# Reshaping a nanobody against a TIGR01244 family protein

The starting design was a nanobody that sat with all three CDRs against a TIGR01244 family protein from Sphingomonadales. All structures and binding effects here were computed, not measured.

Target: MTICKHLSPNLAVRPQLGPAEIGELAAQGFKGIINARPDDEEPGQPKSSELEAEANRHGLAYTHIPVIPGQATPDDGIRFAEALRQCDGKVISFCRSGARAASLWELAGKPQ

Starting nanobody: EVQLVESGGGLVQPGGSLRLSCAASGGTFGDDPMGWFRQAPGKEREFVAAILYVLGVTAYADSVKGRFTISADNSKNTAYLQMNSLKPEDTAVYYCAKRRYTGSDDWGQGTLVTVSS

Modelled complex:
Amino acid sequence: MTICKHLSPNLAVRPQLGPAEIGELAAQGFKGIINARPDDEEPGQPKSSELEAEANRHGLAYTHIPVIPGQATPDDGIRFAEALRQCDGKVISFCRSGARAASLWELAGKPQ
Amino acid sequence: EVQLVESGGGLVQPGGSLRLSCAASGGTFGDDPMGWFRQAPGKEREFVAAILYVLGVTAYADSVKGRFTISADNSKNTAYLQMNSLKPEDTAVYYCAKRRYTGSDDWGQGTLVTVSS
């Protein structure tokens, strides 16, 4: 079972995804993924490109908005809101822990 | 790789309580999800509870909701499972696990809980 925090009816945030979990998210009805984590933060971290390829295989929208901890910008918030608006359905967002993804949602004005 | 050591198991009467601990060493829990699983003799290992403390969320199997509470103390690198209103069907070896996004989770050795008169 995937543990996540639901911030709105259409958005949940969670810790780092692995490629194998993306098919499960699609089966649960998610329509989009927003990756807020820069590549190469930890050894063994899946690359954003690998996750995007797997998302595409399952018909999920994928957006990469890499945020260094504590350094989110208003432009990142705008990109986050746009990615949410373009998905017709539930979106899951992640970083290492989910906290940066939650911060982007707040910066975006907490869109529904 | 982190090493996980469970403790707190034992024999308890139906309706009783136990508190399990899962201590991590060789690394930290960090912001990773922690979970408890259990395996009764002759059965598959099943999910019991999980916590992601950095976001303040928990999840429980339906069979334990309202009776079990998962928590964590990050300063002690330890997760807990408070088990109340125990039933004979709760008898199992309880395992803690730390989720890793590379596919392999870290597992403890297990602690036996027996609920019997």
């Amino acid at each position: 079972m995937t543990i996540c925090k639901h911030l709105s009816p259409n958005l949940a945030v969670r810790p780092q995804l692995g490629p194998a979990e993306i098919g499960e998210l699609a089966a649960q009805g998610f329509k989009g993924i927003i990756n807020a984590r820069p590549d190469d933060e930890e050894p063994g971290q899946p690359k954003s490109s690998e996750l995007e390829a797997e998302a595409n295989r399952h018909g999920l929208a994928y957006t990469h908005i890499p945020v260094i901890p504590g350094q989110a910008t208003p432009d990142d918030g705008i990109r986050f809101a746009e990615a949410l608006r373009q998905c017709d359905g539930k979106v899951i967002s992640f970083c290492r822990s989910g906290a940066r993804a939650a911060s982007l949602w707040e910066l975006a004005g907490k869109p529904q | 790789e982190v090493q996980l050591v469970e403790s707190g198991g034992g024999l308890v009467q139906p309706g009783g309580s136990l508190r399990l601990s899962c201590a991590a060493s060789g690394g930290t829990f960090g912001d990773d999800p922690m979970g408890w699983f259990r395996q009764a003799p002759g059965k598959e290992r099943e999910f019991v509870a999980a916590i992601l403390y950095v976001l303040g969320v928990t999840a429980y199997a339906d069979s334990v909701k309202g009776r079990f509470t998962i928590s964590a103390d990050n300063s002690k690198n330890t997760a807990y499972l408070q088990m109340n209103s125990l039933k004979p069907e709760d008898t199992a070896v309880y395992y803690c696990a730390k989720r890793r996004y590379t596919g392999s989770d870290d597992w403890g050795q297990g602690t036996l809980v027996t609920v019997s008169s």

Numbering runs sequentially along each chain, and mutations are always the binder's. In CDR1, D31 and D32 formed salt bridges with target R96. Binder P33 and L52 lay against target I3 and P15, and framework F47 met target M1. In CDR2, V57 covered target I3 and K5, while L55 made a backbone hydrogen bond to that lysine. In CDR3, Y101 rested on target Q16, and T102 on target G44.

## Step 1: D32→S, V57→L

As a result of D32→S and V57→L, much predicted affinity was lost. Serine removed a charge that had paired with target R96, and leucine added bulk beside target I3 and K5. The variant could not be placed reliably, so its contacts were unknown.

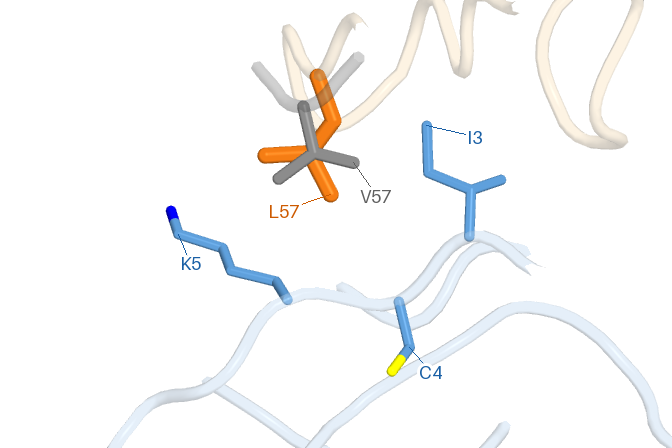
V57→L beside target I3, C4 and K5, with the old side chain gray, the new one orange and target residues blue. Here and below, any dashes link polar atoms that lie close in one sampled model; a bond that most other predictions lack is treated as absent in the text.

## Step 2: S104→Y

With S104→Y in CDR3, the binder was predicted to bind more tightly, and this became the parent sequence. Neither residue held a steady target contact, so the effect may have been indirect. Nearby, binder R99 reached target T2 and approached the like-charged R14, binder Y101 gained target G18, and binder T102 left target G44.

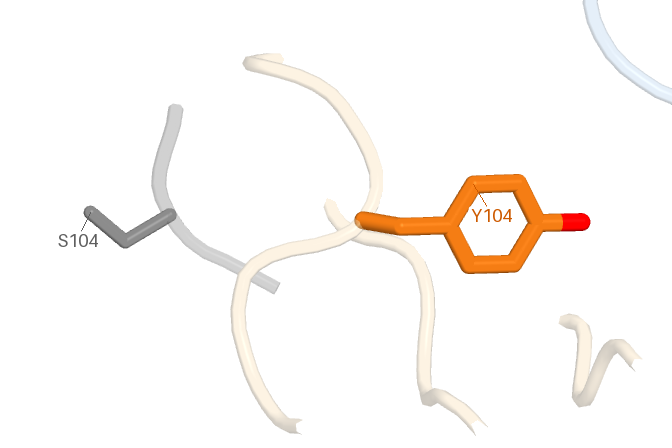
S104→Y, with the old binder laid onto the new pose and no target residue close enough to draw.

## Step 3: D31→Y, D32→E, L55→W, R100→W

According to the model, D31→Y, D32→E, L55→W and R100→W likely diminished binding. The pose shifted, and E32, though still acidic, lost the salt bridge to target R96. Binder Y31 spread onto target P15 and R96, W55 hydrogen-bonded to the target's S97 backbone, and W100 found no steady partner. No single mutation could be blamed.

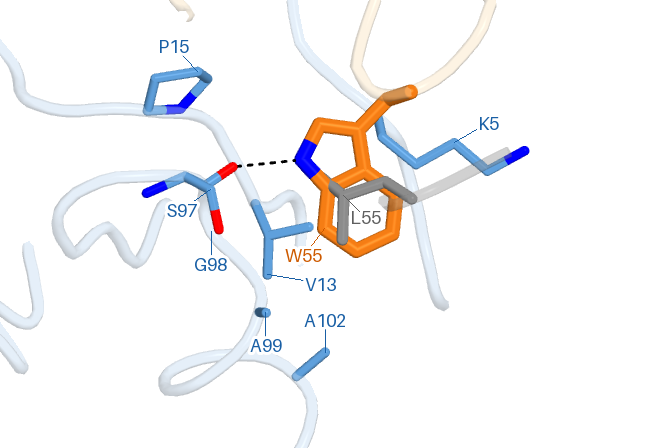
L55→W among target K5, V13, S97, G98 and A99.

## Step 4: D32→G, Y101→W

Next came D32→G and Y101→W. Relative to the parent sequence, predicted affinity rose, and both were kept. Glycine gave up the salt bridge to target R96. Tryptophan lost tyrosine's hydrogen bond to the target's G44 backbone but covered target E42, G44 and Q45 as well as Q16, G18 and P46. The broad indole plausibly suited this loop surface.

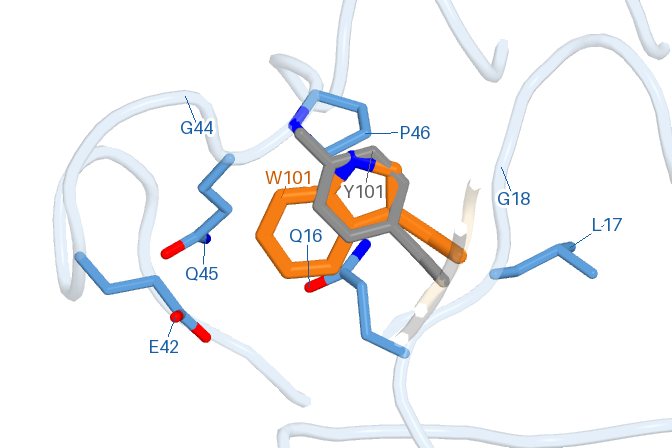
Y101→W against target Q16, G18, E42, G44, Q45 and P46.

## Step 5: G30→S, Y53→W, V54→A, W101→Y

Together, G30→S, Y53→W, V54→A and W101→Y cost a great deal of predicted affinity. Binder S30 and the shortened A54 only grazed target S97, and W53 made no lasting contact. Tyrosine recovered its hydrogen bond to target G44 but no longer covered target E42 and Q45.

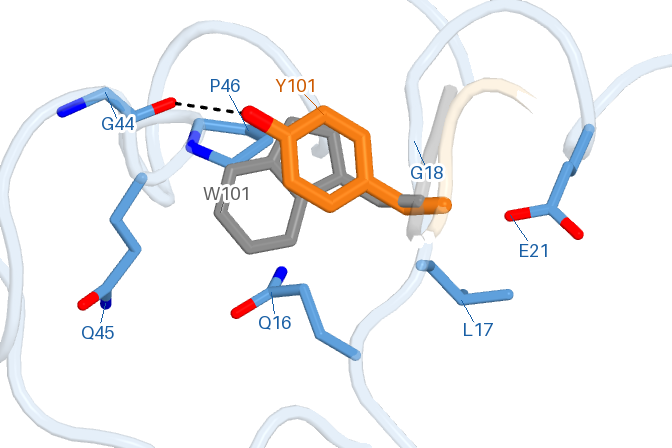
W101→Y beside target Q16, L17, G18, G44 and P46.

## Step 6: L55→R

Once L55→R was introduced, the binder was predicted to bind far more loosely, and no dependable pose emerged. Leucine had nestled against target K5, V13 and G98. A positive charge probably fitted poorly between a lysine and a nonpolar valine.

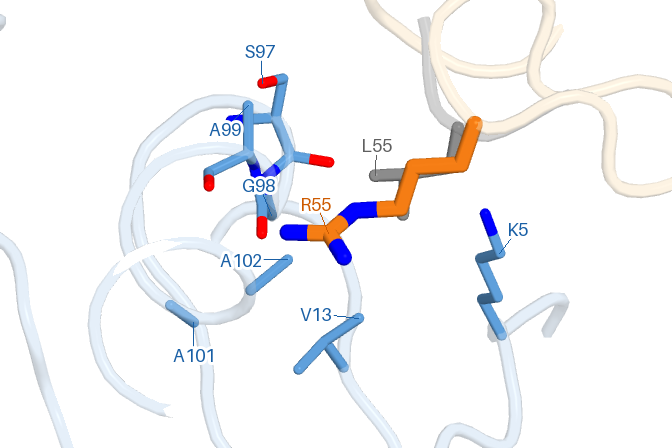
L55→R laid onto the earlier pose, near target K5, V13 and G98.

## Step 7: W101→Y

By the calculation, W101→Y alone likely weakened binding. The hydrogen bond to target G44 returned, but contact with target E42 and Q45 went. This isolated the tryptophan's value and suggested that coverage mattered more here than that bond.

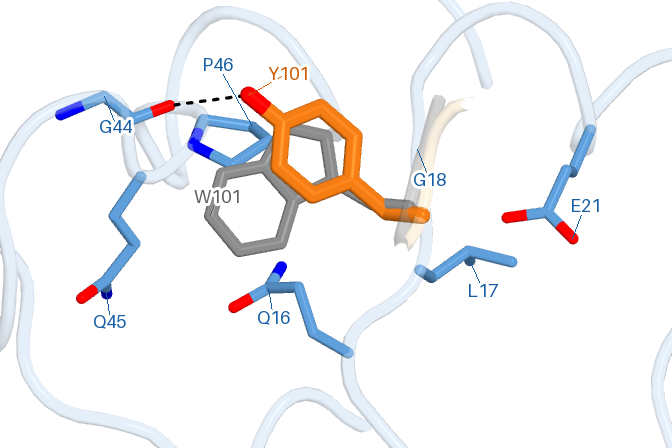
W101→Y near target Q16, G18, G44, Q45 and P46.

## Step 8: V54→N, A59→V

Consider V54→N and A59→V, both in CDR2. Predicted affinity fell far below that of the parent sequence. Asparagine still met target S97, and V59 only brushed target I3, as alanine had. Binder V57 lost its hold on target I3, though the contacts hardly explained so large a drop.

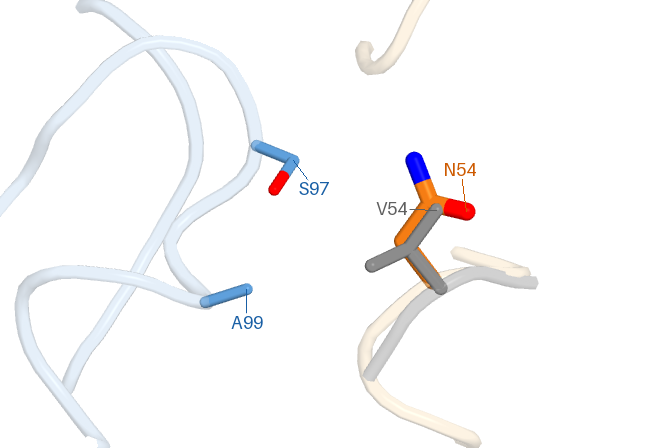
V54→N beside target S97 and A99.

## Step 9: G32→N, V54→A, W101→Y, Y104→S

Through G32→N, V54→A, W101→Y and Y104→S, much computed affinity was lost. Binder N32 and S104 had no steady partners, and A54 drew back from target S97. Tyrosine hydrogen-bonded to target E42 but left target G18 and Q45. Undoing two favorable mutations, at 101 and 104, probably contributed.

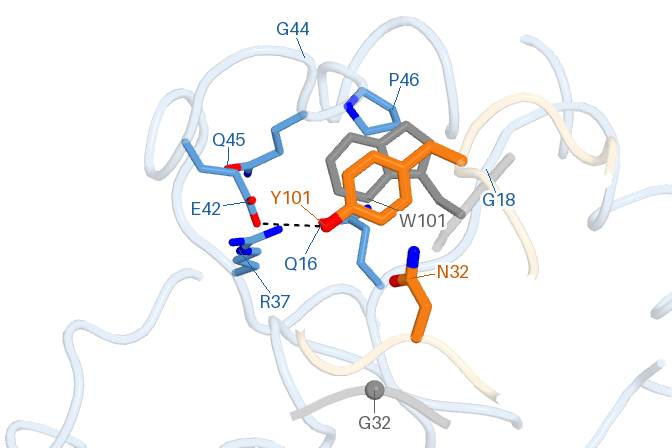
W101→Y and G32→N, with target Q16, E42, G44 and P46.

## Step 10: L55→F, W101→F

Carrying L55→F and W101→F, the binder was expected to bind much more loosely. Binder F55 kept leucine's neighbors and added target A102, but lacked the backbone hydrogen bond to target K5. The smaller ring at 101 no longer reached target G18 or E42. Either loss could have mattered.

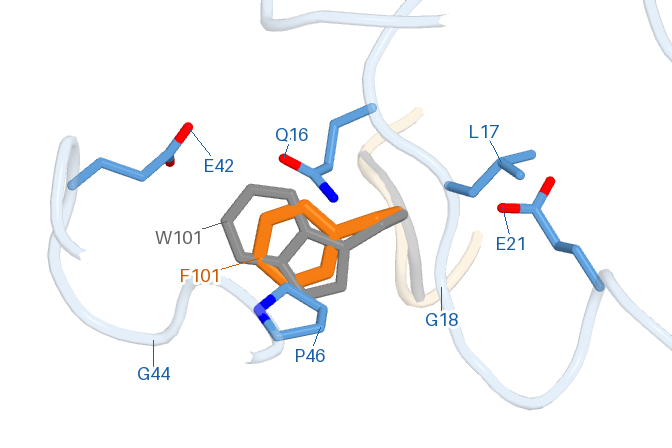
W101→F among target Q16, G18, E42, G44 and P46.

## Step 11: L55→F, Y104→N

The model indicated that L55→F with Y104→N likely reduced binding sharply. Phenylalanine again lay on target K5, V13 and G98 without the backbone hydrogen bond. Asparagine lost tyrosine's faint touch on target M1, and binder W101 slipped off target G18, so both CDR2 and CDR3 were disturbed.

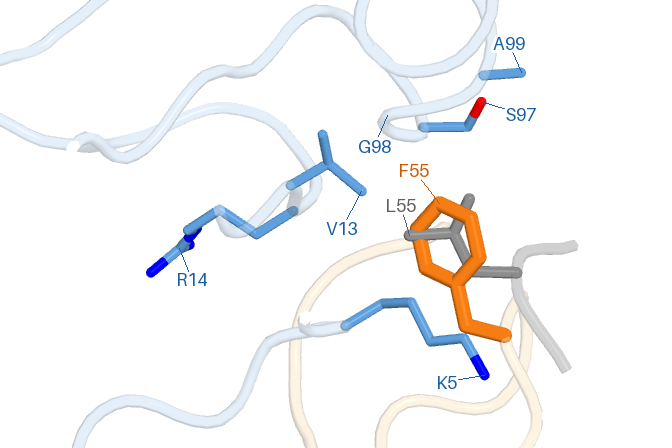
L55→F against target K5, V13 and G98.

## Step 12: W101→Y, T102→D

Take W101→Y with T102→D. Against the parent sequence, predicted affinity was greatly lowered. Tyrosine covered only target Q16, G18 and P46, this time with no hydrogen bond. The aspartate merely skimmed target G18, P19 and A20, apparently offering little in return.

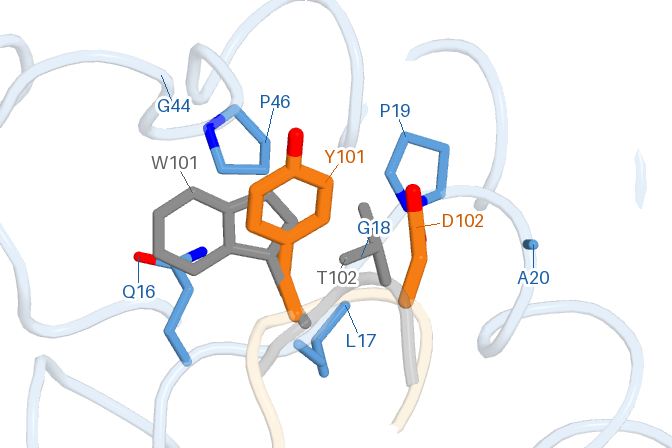
W101→Y and T102→D beside target Q16, G18, P19, A20 and P46.

## Step 13: R100→Y

As a result of R100→Y, predicted affinity was lost. Arginine had only brushed target E42 and P43, and tyrosine held no contact. Binder R99 also lost a salt bridge to target E21, and W101 left target E42. A positive charge may have helped seat CDR3 near these acidic residues.

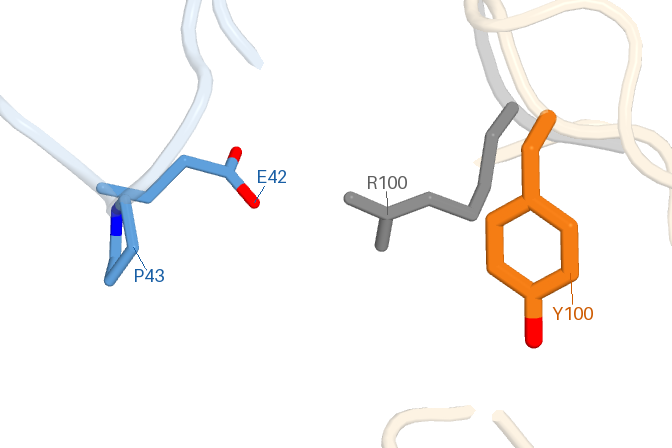
R100→Y near target E42 and P43.

## Step 14: D31→E, I51→Y, L52→F, V57→F

With D31→E, I51→Y, L52→F and V57→F in place, modelled binding was far looser and the pose uncertain. Binder D31 had paired with target R96, while the other three lay on or near target I3. Three aromatic rings may have overcrowded that patch.

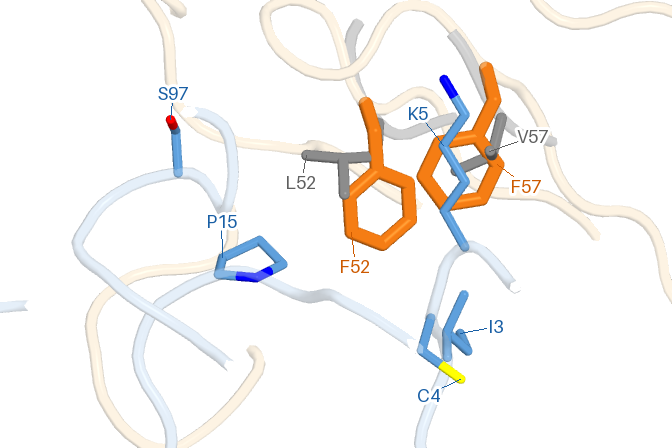
L52→F and V57→F around target I3, C4, K5 and P15.

## Step 15: V57→L

From what the model said, V57→L alone likely diminished binding greatly. Leucine kept valine's contacts with target I3 and K5 and added target C4, so the contacts did not explain the result. Perhaps the compact, β-branched valine better supported the local backbone.

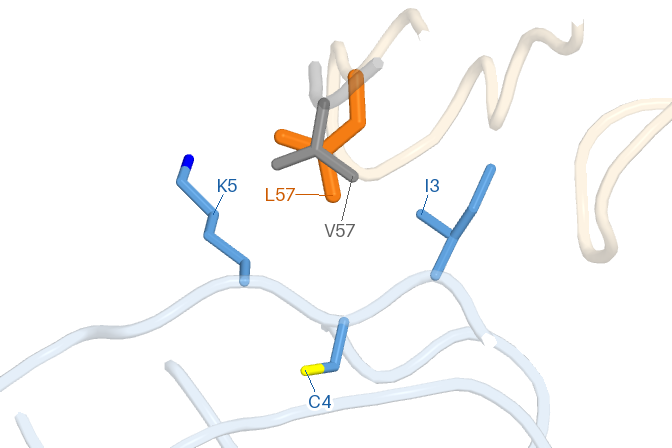
V57→L against target I3, C4 and K5.

## Step 16: G30→S, D31→L, T102→D, D105→L

Then came G30→S, D31→L, T102→D and D105→L. Predicted affinity rose above that of the parent sequence, and all four were carried forward. Binder L31 traded the salt bridge for nonpolar contact along target P15, R96 and S97. Binder D102 made a backbone-to-backbone hydrogen bond with target A20, L105 grazed target M1, and S30 stayed free.

The pose shifted, bringing binder P33, F37 and A50 around target M1, while binder L55 lost its hydrogen bond to target K5. The gain could be credited only to the whole set.

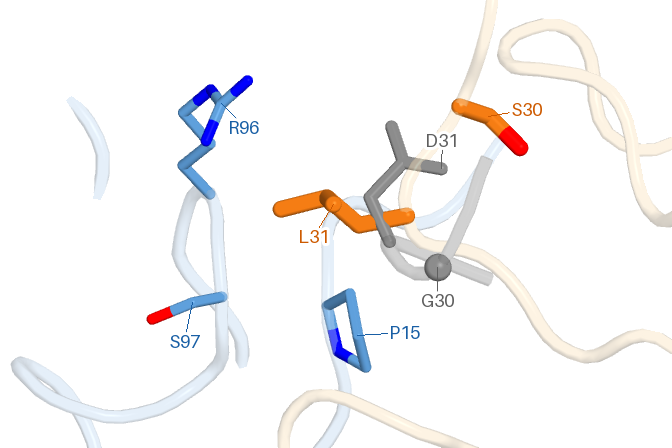
D31→L and G30→S near target P15, R96 and S97, with the old binder laid onto the new pose.

## Step 17: A59→L, Y104→R

A59→L and Y104→R brought a loss of predicted affinity. Leucine met target I3 just as alanine had, and binder P33 left target M1. Tyrosine had by now settled on target A20, which arginine scarcely reached, so the flat ring may have been the better cover.

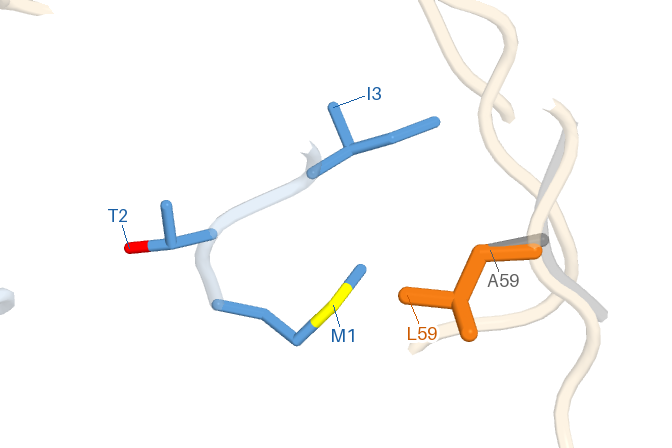
A59→L beside target M1, T2 and I3.

## Step 18: T28→F, V57→I, D102→W, G103→D

Once T28→F, V57→I, D102→W and G103→D were made, the binder was predicted to bind far more loosely and found no convincing placement. Binder D102 had bonded to target A20, and G103 had lain near target G18, A20 and E21. Added bulk, or an acid beside that glutamate, could have disrupted the fit.

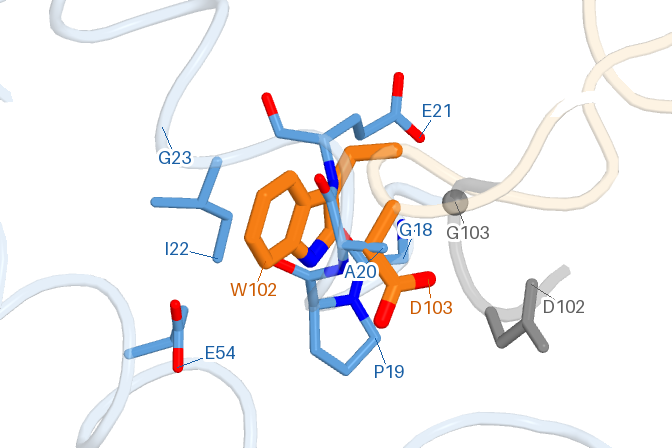
D102→W and G103→D laid onto the earlier pose, near target G18, P19, A20 and E21.

## Step 19: V54→T, V57→I

By the model's account, V54→T and V57→I likely weakened binding. Threonine gained a hydrogen bond to the target's S97 backbone, and isoleucine kept valine's contacts with target I3, C4 and K5. The contacts left this decline unexplained.

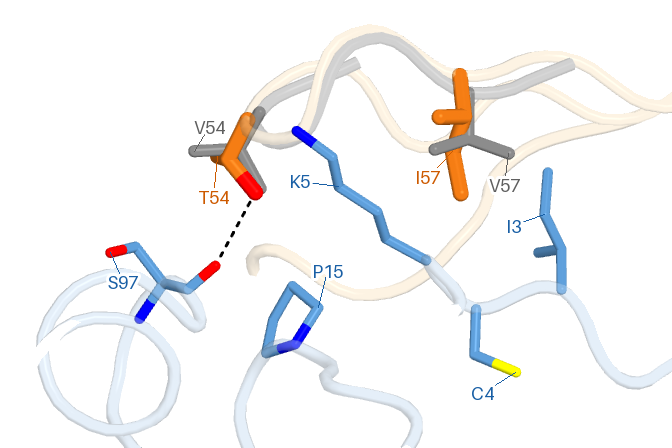
V57→I and V54→T with target I3, C4, K5, P15 and S97.

## The final design

The best design came from step 16. It carried G30→S, D31→L, D32→G, Y101→W, T102→D, S104→Y and D105→L, and was predicted to bind far better than the start, with a confidently modelled interface.

Final nanobody: EVQLVESGGGLVQPGGSLRLSCAASGGTFSLGPMGWFRQAPGKEREFVAAILYVLGVTAYADSVKGRFTISADNSKNTAYLQMNSLKPEDTAVYYCAKRRWDGYLDWGQGTLVTVSS

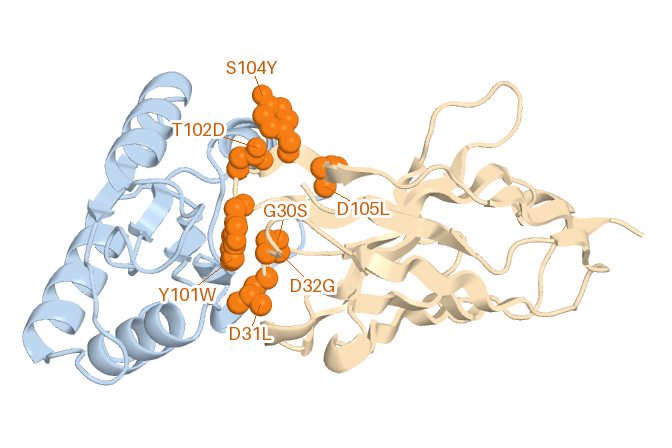
The final complex, with the target pale blue, the binder pale orange and side chains that differ from the start as orange spheres.

## What this target wants

The predictions favored a nonpolar cradle for the target's N-terminus. Binder P33, F37 and A50 surrounded target M1, while L52, V57 and A59 lined target I3. Binder L55 covered target K5, V13 and R14. Leucine at 31 lay along target P15, R96 and S97, where the original salt bridges appeared dispensable.

In CDR3, they favored tryptophan over tyrosine at 101, against target Q16, and tyrosine at 104, beside target A20. Binder R99 paired with target E21 and E24 and hydrogen-bonded to the target's M1 backbone, while the backbone of D102 held target A20.

The clearest things to avoid, each tried alone, were arginine at 55, leucine at 57, and tyrosine at 100 or 101. Aromatic rings in place of CDR2's aliphatic residues and replacements of V54 also fared poorly, though only in combinations. Overall, the predictions favored compact aliphatic side chains on CDR2's contact face, with broad rings and a positive charge in CDR3.